# A nanobody against a Hymenobacter DUF4276 family protein

The target is a DUF4276 family protein from Hymenobacter.

Target sequence: MRALHLLVEGAGDEQAVPILLRRLLHEEHRRHDWLVDPKHVMKVGGLAKLRSRLGNYIEHLRDKPSCAGALILLDLDDQLPCEEAPALAEEIAALQQLPFPIAVVFAYKEYESWFLASLASIAAGSPHFPDGLTYPNDPEAKRGAKEELDKRMPPLVKYKEVLHQAEFTKLLSFAEARRAPSFQRLERALGELLTAVDMDGGAGMVSPRRR

Starting nanobody, numbered sequentially rather than by an antibody scheme: DVQLVESGGGLVQAGGSLRVSCAASGRTSSIVAMGWFRQAPGKEREFVAAILWRSGITYYADSVKGRFTISRDSAKNTVYLQMNSLKPEDTAVYYCAAGTSLVIFVFSNPRFYDYWGQGTQVTVSS

The two are predicted to dock like this:
């Protein structure tokens, strides 16, 4: 079975991101032949920390015989996707030997921005929120998605990544999350990664793009 | 979207030199690498050279190493291919290509490149 390995920011991501990707694989792509498991996750701490050890992380993935592809998913916060995504992609490409394709995706401004985009579905399925709750504002306009969740949770309950990120990821609606352009980019990146691996076993492949 | 326009192709005698260029316009901030590919009649499109946009690191097909030089002018979003010591087997349509940041592959594979120019003919006579 082919494994998808993940480089993510922190502990909440370690549980939540495999859930999200399994849901996307199963529900959007009808694929059940990929292994997406928390044990194939490396927590890299953030973009700067990833960059400082980039070669080590990629070399580690190269040593995993079941690894058929990798996906990097990090928060950008106040950094600009149009600047940071190409810079990181170039640094990865400069390593010269990639035994499988690597997808680079940023959550903008943060992973929880996707929860704001999908708050209606999350609230409908969660005891932490009243039904009918929405977030009509642009989910990517500003930082503070965790604070916006805090404001809407019961008294004395705070949003905690290690407790709630995985739970809300199970409840997230893809249709609603697409209000965030960064979520659409995640969907596209995963689809392109799957296509690349299917066509040629991953090695030496480039991403097909619409023209 | 990114648009690519090649120029500078033509007819040259074997042993001669030619420079082709490719101007990028549109959403160029997403470009990670630009490259040149070529296709002779009845053959598959083949990799010639690539350059990483920010670092300037270059890659070449073995058949052109030492003869061809890829370079860029970041201010003009333009990539160049200086072709020296040309041989009749270099005769082909030369295509400019640009790759972006979503999924990263080996640069010699044309699938890395999301955007392509229309091509410019290079003909090397004996």
């Amino acid at each position: 079975m082919r494994a998808l390995h993940l480089l993510v920011e922190g502990a909440g991501d370690e549980q939540a991101v495999p859930i999200l990707l399994r849901r996307l694989l199963h529900e959007e792509h009808r694929r059940h032949d990929w292994l997406v498991d928390p044990k194939h996750v490396m927590k890299v701490g953030g973009l700067a920390k990833l960059r400082s050890r980039l070669g080590n992380y990629i070399e580690h993935l190269r040593d995993k015989p079941s690894c058929a592809g990798a996906l990097i998913l990090l928060d950008l916060d106040d950094q600009l996707p149009c600047e940071e995504a190409p810079a990181l992609a170039e640094e990865i490409a400069a390593l010269q030997q990639l035994p499988f394709p690597i997808a680079v995706v940023f959550a903008y401004k943060e992973y929880e921005s996707w929860f704001l985009a999908s708050l209606a579905s999350i609230a409908a399925g969660s005891p932490h929120f009243p039904d009918g709750l929405t977030y009509p504002n642009d989910p990517e306009a500003k930082r503070g998605a965790k604070e916006e969740l805090d404001k809407r949770m019961p008294p004395l309950v705070k949003y905690k990544e290690v407790l709630h990120q995985a739970e809300f990821t199970k409840l997230l609606s893809f249709a609603e999350a697409r209000r965030a352009p960064s979520f659409q980019r995640l969907e596209r990146a995963l689809g392109e990664l799957l296509t690349a691996v299917d066509m040629d076993g991953g090695a030496g492949m480039v991403s097909p793009r619409r023209r | 979207d990114v648009q690519l326009v090649e120029s500078g192709g033509g007819l040259v005698q074997a042993g001669g030199s030619l420079r082709v260029s490719c101007a990028a316009s549109g959403r160029t901030s997403s470009i990670v690498a630009m490259g040149w590919f070529r296709q002779a009649p009845g053959k598959e499109r083949e990799f010639v050279a690539a350059i990483l946009w920010r670092s300037g690191i270059t890659y070449y097909a073995d058949s052109v190493k030492g003869r061809f030089t890829i370079s860029r002018d970041s201010a003009k979003n333009t990539v160049y291919l200086q072709m020296n010591s040309l041989k009749p087997e270099d005769t082909a349509v030369y295509y400019c290509a640009a790759g972006t940041s979503l999924v990263i592959f080996v640069f010699s594979n044309p699938r890395f490149y999301d955007y392509w120019g229309q091509g410019t003919q290079v003909t090397v006579s004996s």

Nothing here has been assayed; every structure and every effect on binding is a model's prediction.

## CDR3 and the neighbouring CDR2

Step 1. What consequence does L52K+L102M+F105I have for binding to the target?

Prediction: Binding becomes weaker, so the starting design remains the incumbent, the best design so far. In it, binder L52 in CDR2 rests against target E90 and A94. In CDR3, binder L102 pairs its backbone with target V104 and touches target A189, while binder F105 lies against target P101 and A196. The variant cannot be placed reliably, so its contacts are unknown and no single mutation can be blamed.

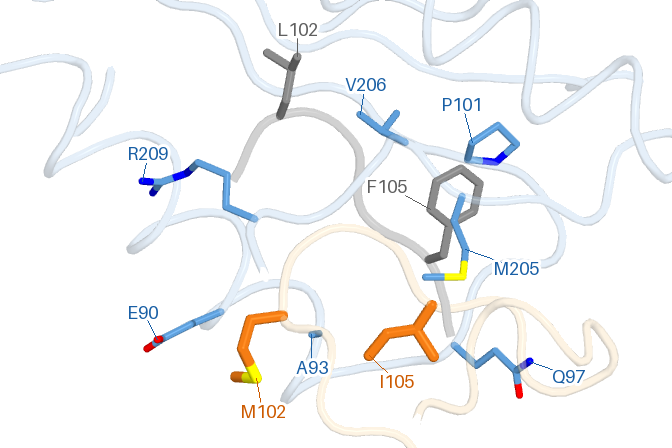
Binder mutations F105I+L102M near target P101, M205 and V206, with old side chains in gray, new ones in orange and target residues in blue. Here and below, any dashes link polar atoms that lie close in one sampled model; the discussion ignores those that don't recur across predictions.

Step 2. Which binds the target more strongly, F107S+N109G+F112V or the incumbent?

Prediction: The incumbent binds more strongly. Its F107 meets target A93 and its N109 meets target M205, while its F112 has no consistent partner. No dependable binding geometry emerges for the variant. All three side chains shrink, which may cost packing or loosen CDR3.

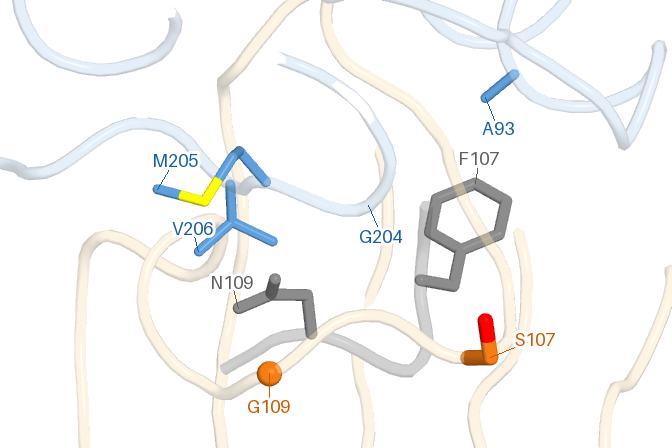
F107S+N109G overlaid on the incumbent's pose, near target A93, G204 and M205.

Step 3. Does I104N+F107D+F112N damage the interface?

Prediction: Yes, binding likely suffers. Binder I104 sits against A89, I92 and A93 on a target helix and forms a backbone hydrogen bond with target I102, while binder F107 also covers A93. The variant's position is uncertain, but polar and charged side chains plausibly suit this nonpolar patch poorly, since burying them strips away water without offering new partners.

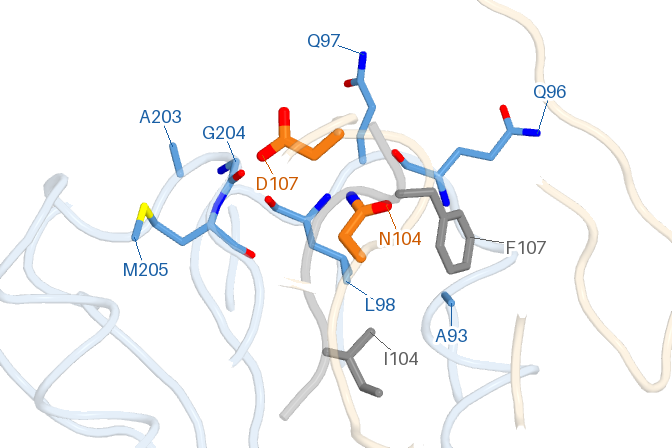
I104N+F107D overlaid on the incumbent's pose, near target A93, Q96 and L98.

Step 4. Does S55N+I104M+D114Y give the target a stronger partner than the incumbent?

Prediction: No, a weaker one. Binder S55 hydrogen-bonds to target E90, binder I104 occupies the nonpolar patch, and binder D114 only grazes target R209 and R211. The longer methionine may fit badly, or asparagine may disturb the bonding to E90. Without a trustworthy model of the variant complex, both remain guesses.

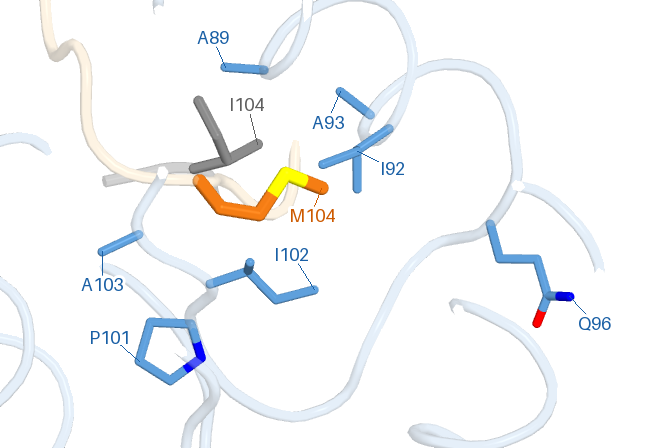
I104M among target A89, I92, A93 and I102.

Step 5. How would you characterise the binding outcome of F105L+V106N+F107P?

Prediction: Greatly improved binding, and this variant becomes the incumbent. Binder V106 lies against target G204, whereas N106 settles against target Q97 and L98 and hydrogen-bonds to their backbone. Binder L105 keeps the contact with target P101 but gives up A196. Binder P107 only brushes target A93, which the binder's unmutated F112 now covers.

An amide side chain suits the exposed backbone of a loop, and proline may steady CDR3 in a useful shape. The mutations arrive together, however, so this step cannot divide the credit.

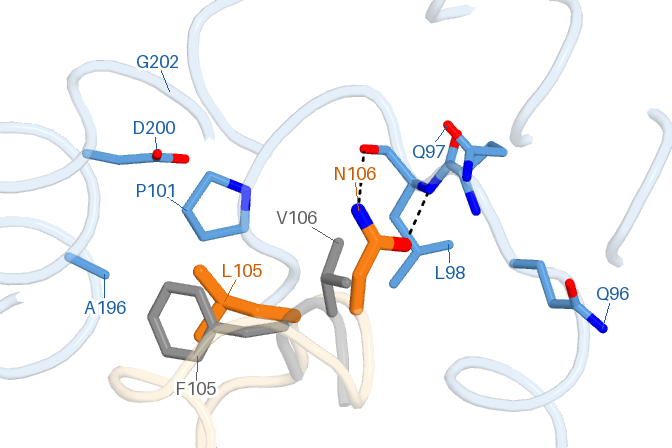
F105L+V106N near target Q97, L98, P101 and A196.

## The target's helices and adjoining strand

Step 6. What does L52R+L102D+N109E do to binding?

Prediction: Binding becomes much weaker. In the incumbent, binder L52 lies across target E90, A93 and A94. Binder L102 pairs with the backbone of target V104 and leans on R188 and A189, while binder N109 just reaches target D200. The variant has no reliable placement. Putting charges in place of two packed leucines may be costly, even with opposite charges nearby on the target.

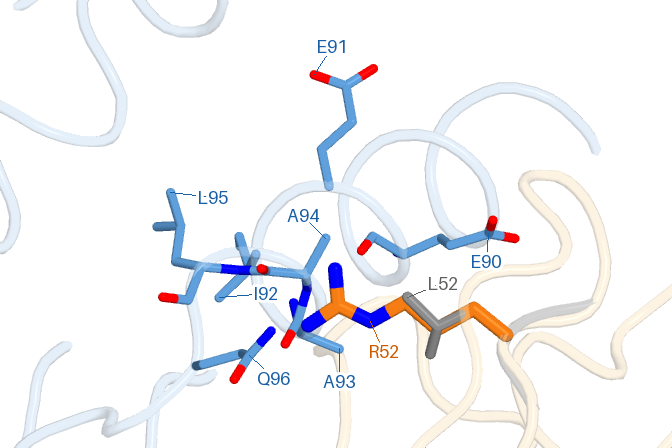
L52R overlaid on the incumbent's pose, beside target E90, A93 and A94.

Step 7. How does V32T+Y59W+I104M rank against the incumbent?

Prediction: The incumbent binds far more strongly. Its V32, in CDR1, touches target P86, A89 and E90, its Y59 rests on target Q96, and its I104 still covers target A89, I92 and A93. The new contacts cannot be read with confidence. I104M also appears in the weaker variant of step 4, which casts suspicion on methionine, although a more polar residue 32 or a bulkier residue 59 could contribute.

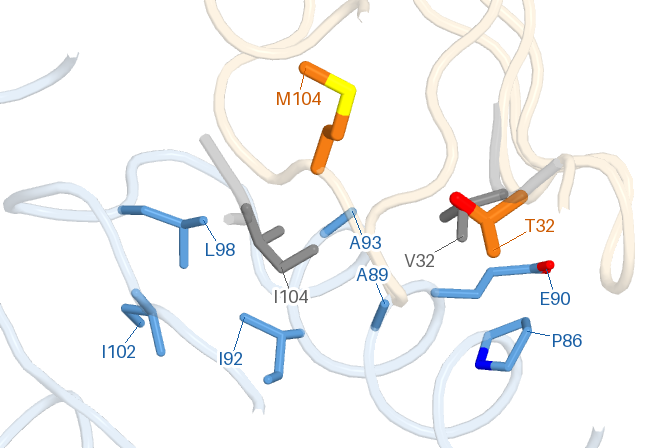
V32T+I104M overlaid on the incumbent's pose, near target P86, A89, I92 and A93.

Step 8. Is the interface harmed by R54N+L102I+I104W?

Prediction: Yes, binding likely suffers badly. Binder R54 contacts target P86 and E90, with a backbone hydrogen bond to E90. Binder L102 and I104 hold CDR3 along the target strand through backbone bonds to target V104 and I102, respectively. The variant finds no convincing pose. Tryptophan may be too large to fit beside the helix while that pairing holds, though its effect is not isolated here.

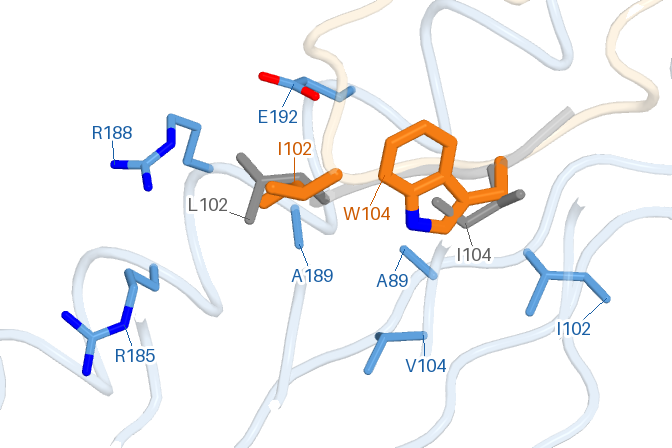
Binder L102I+I104W near target A89, I102, V104 and A189.

Step 9. Does the target gain a stronger partner with I104V?

Prediction: Yes, a stronger partner, which becomes the incumbent. Binder V104 touches the same target residues as isoleucine, A89, I92 and A93, and keeps the backbone bond to target I102. The contacts therefore do not explain the gain. Valine keeps the branching that favors an extended strand and is one carbon smaller, so it may simply fit more comfortably.

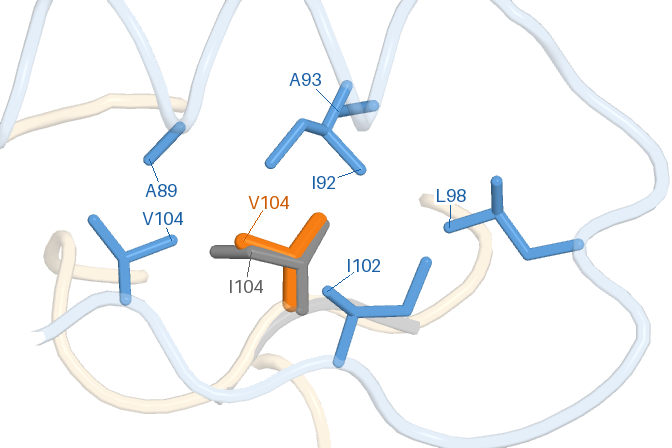
Binder I104V among target A89, I92, A93 and I102.

Step 10. How is the binding outcome of V104F best described?

Prediction: Severely impaired binding, so valine stays. Binder V104 fits against the target helix while bonding to the strand, but with phenylalanine the complex can no longer be modelled with confidence. Both residues are hydrophobic, so size or shape is the likely problem. A tight nonpolar site would also fit the earlier results with asparagine, methionine and tryptophan.

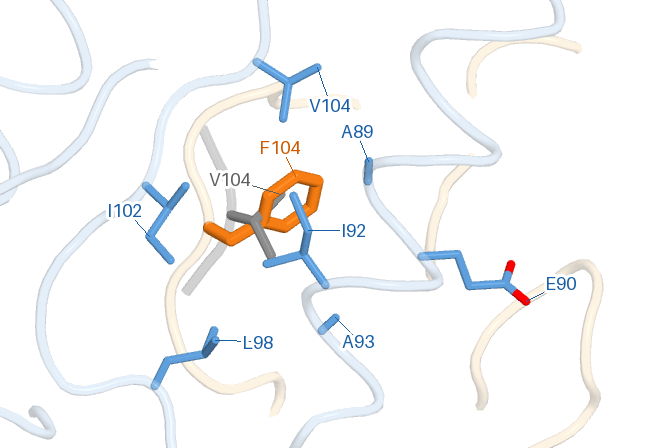
Binder V104F among target A89, I92, A93 and L98.

## The later part of CDR3

Step 11. What consequence does P110V+R111L+Y115I have for binding?

Prediction: Binding becomes stronger, and all three mutations are carried forward. Binder R111 touches target M199 and forms a salt bridge with D200, whereas L111 lies against both without the charge pair. Binder V110 skims target V206, where proline has no lasting contact, and binder position 115 has no steady partner before or after. Elsewhere, binder L102 shifts from target R188 and A189 to A85.

The salt bridge thus appears dispensable. Leucine may suit the surface around the target's methionine, or removing proline may let the loop settle differently, but this step does not separate the two.

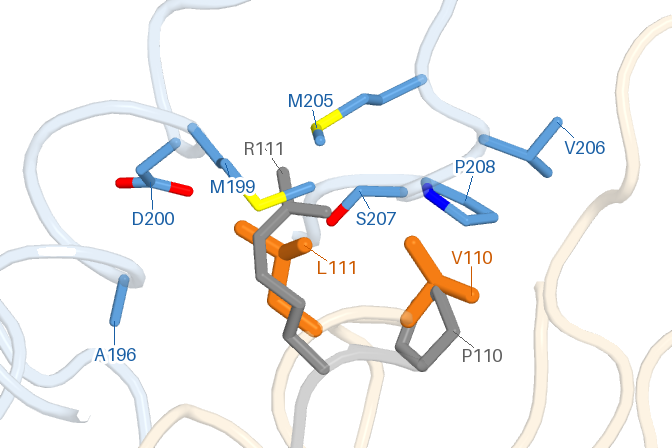
P110V+R111L near target M199, D200 and V206.

Step 12. Which is the stronger binder, N106L or the incumbent?

Prediction: The incumbent binds more strongly. Binder L106 still touches target L98, but it loses asparagine's contact with target Q97 and the hydrogen bonds to the backbone of both residues. Leucine is of similar size and has no polar group, so this single mutation suggests that the hydrogen bonding matters. It also supports a role for N106 in the gain at step 5.

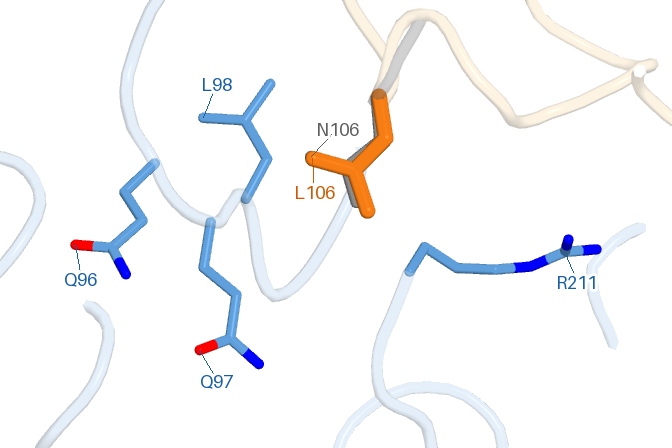
N106L beside target Q96, Q97 and L98.

Step 13. Does N109S damage the interface?

Prediction: No, binding likely holds, and with no clear gain the incumbent stays. Binder N109 hydrogen-bonds to target D200, while S109 makes no persistent contact. The lost bond seems to add little, perhaps because water satisfies the aspartate about as well. Hydrogen bonds in a modelled interface need not be equally valuable.

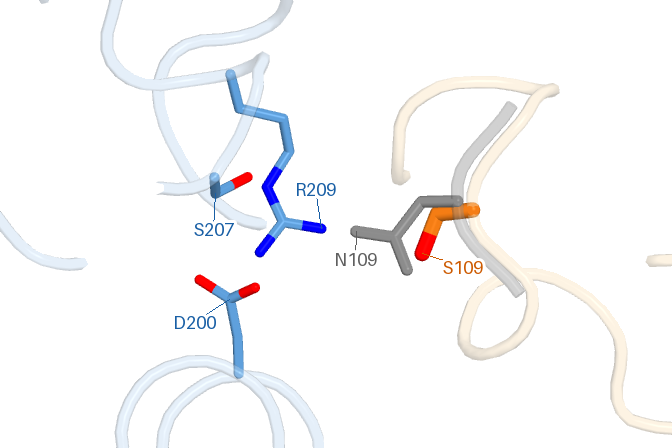
N109S near target D200, S207 and R209.

## Around target A93 and Q96

Step 14. Does Y59F+P107T+F112I offer the target a stronger partner than the incumbent?

Prediction: No, a weaker one. Binder F59 rests on target Q96 as tyrosine does, and binder T107, like proline, makes only glancing contact with target A93. The visible difference is that binder I112 loses the contact F112 makes with A93. That loss is a plausible cause, although replacing the rigid proline could also loosen the loop.

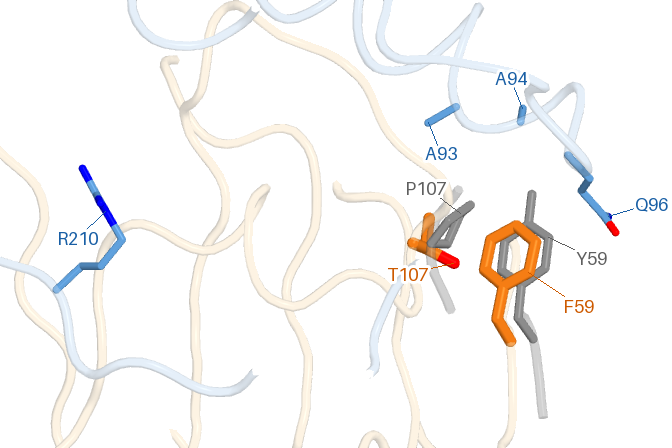
Y59F+P107T near target A93, A94 and Q96.

Step 15. How would you characterise binding after Y59N?

Prediction: Essentially unchanged binding, so the incumbent keeps its tyrosine. Binder N59 hydrogen-bonds to target Q96 in place of the ring's packing, and binder V104 picks up a contact with target L98. The gains and losses may cancel, and an aromatic ring does not seem necessary here.

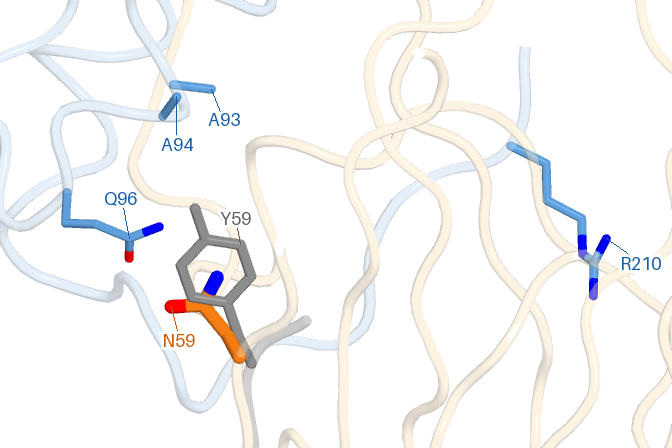
Y59N near target A93, A94 and Q96.

## The whole interface

The best design is the incumbent from step 11. It carries I104V+F105L+V106N+F107P+P110V+R111L+Y115I and is predicted to bind far better than the starting nanobody.

Final sequence: DVQLVESGGGLVQAGGSLRVSCAASGRTSSIVAMGWFRQAPGKEREFVAAILWRSGITYYADSVKGRFTISRDSAKNTVYLQMNSLKPEDTAVYYCAAGTSLVVLNPSNVLFYDIWGQGTQVTVSS

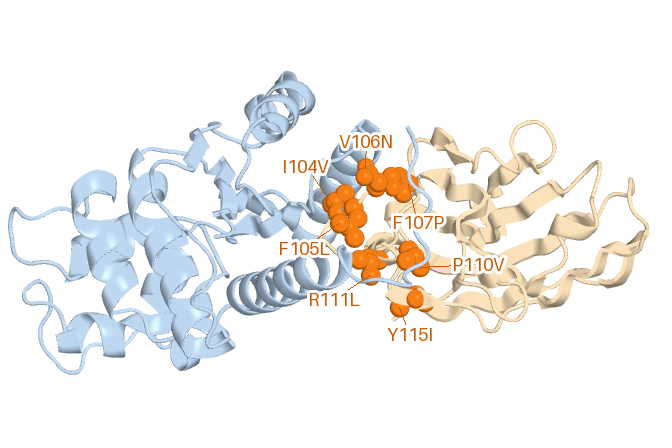
The final complex, with the target in pale blue, the binder in pale orange and side chains that differ from the start as orange spheres.

The predictions favor a CDR3 that runs along the target strand, with binder positions 102 and 104 bonding to the backbone of target V104 and I102. The clearest side-chain preferences are a compact hydrophobic valine at binder 104, facing target A89, I92 and A93, and an asparagine at binder 106 that can bond to the backbone of target Q97 and L98.

Around these, the favored design uses nonpolar packing: binder L102 on target A85, V103 on target A189 and L193, L105 on target P101, L111 on target M199, and F112 on target A93. Binder V32, L52, R54 and S55 surround target E90, with R54 supplying a salt bridge and S55 hydrogen bonding. None of these positions is mutated alone, so their individual needs are less certain. Binder positions 59 and 109 look more tolerant, accepting asparagine and serine, respectively.

The predictions argue most directly against a bulky ring at binder 104 and against losing the hydrogen bonds at 106. From combined mutations, they also caution against long or polar residues at 104, charges at 52 and 102, and removing the ring at 112.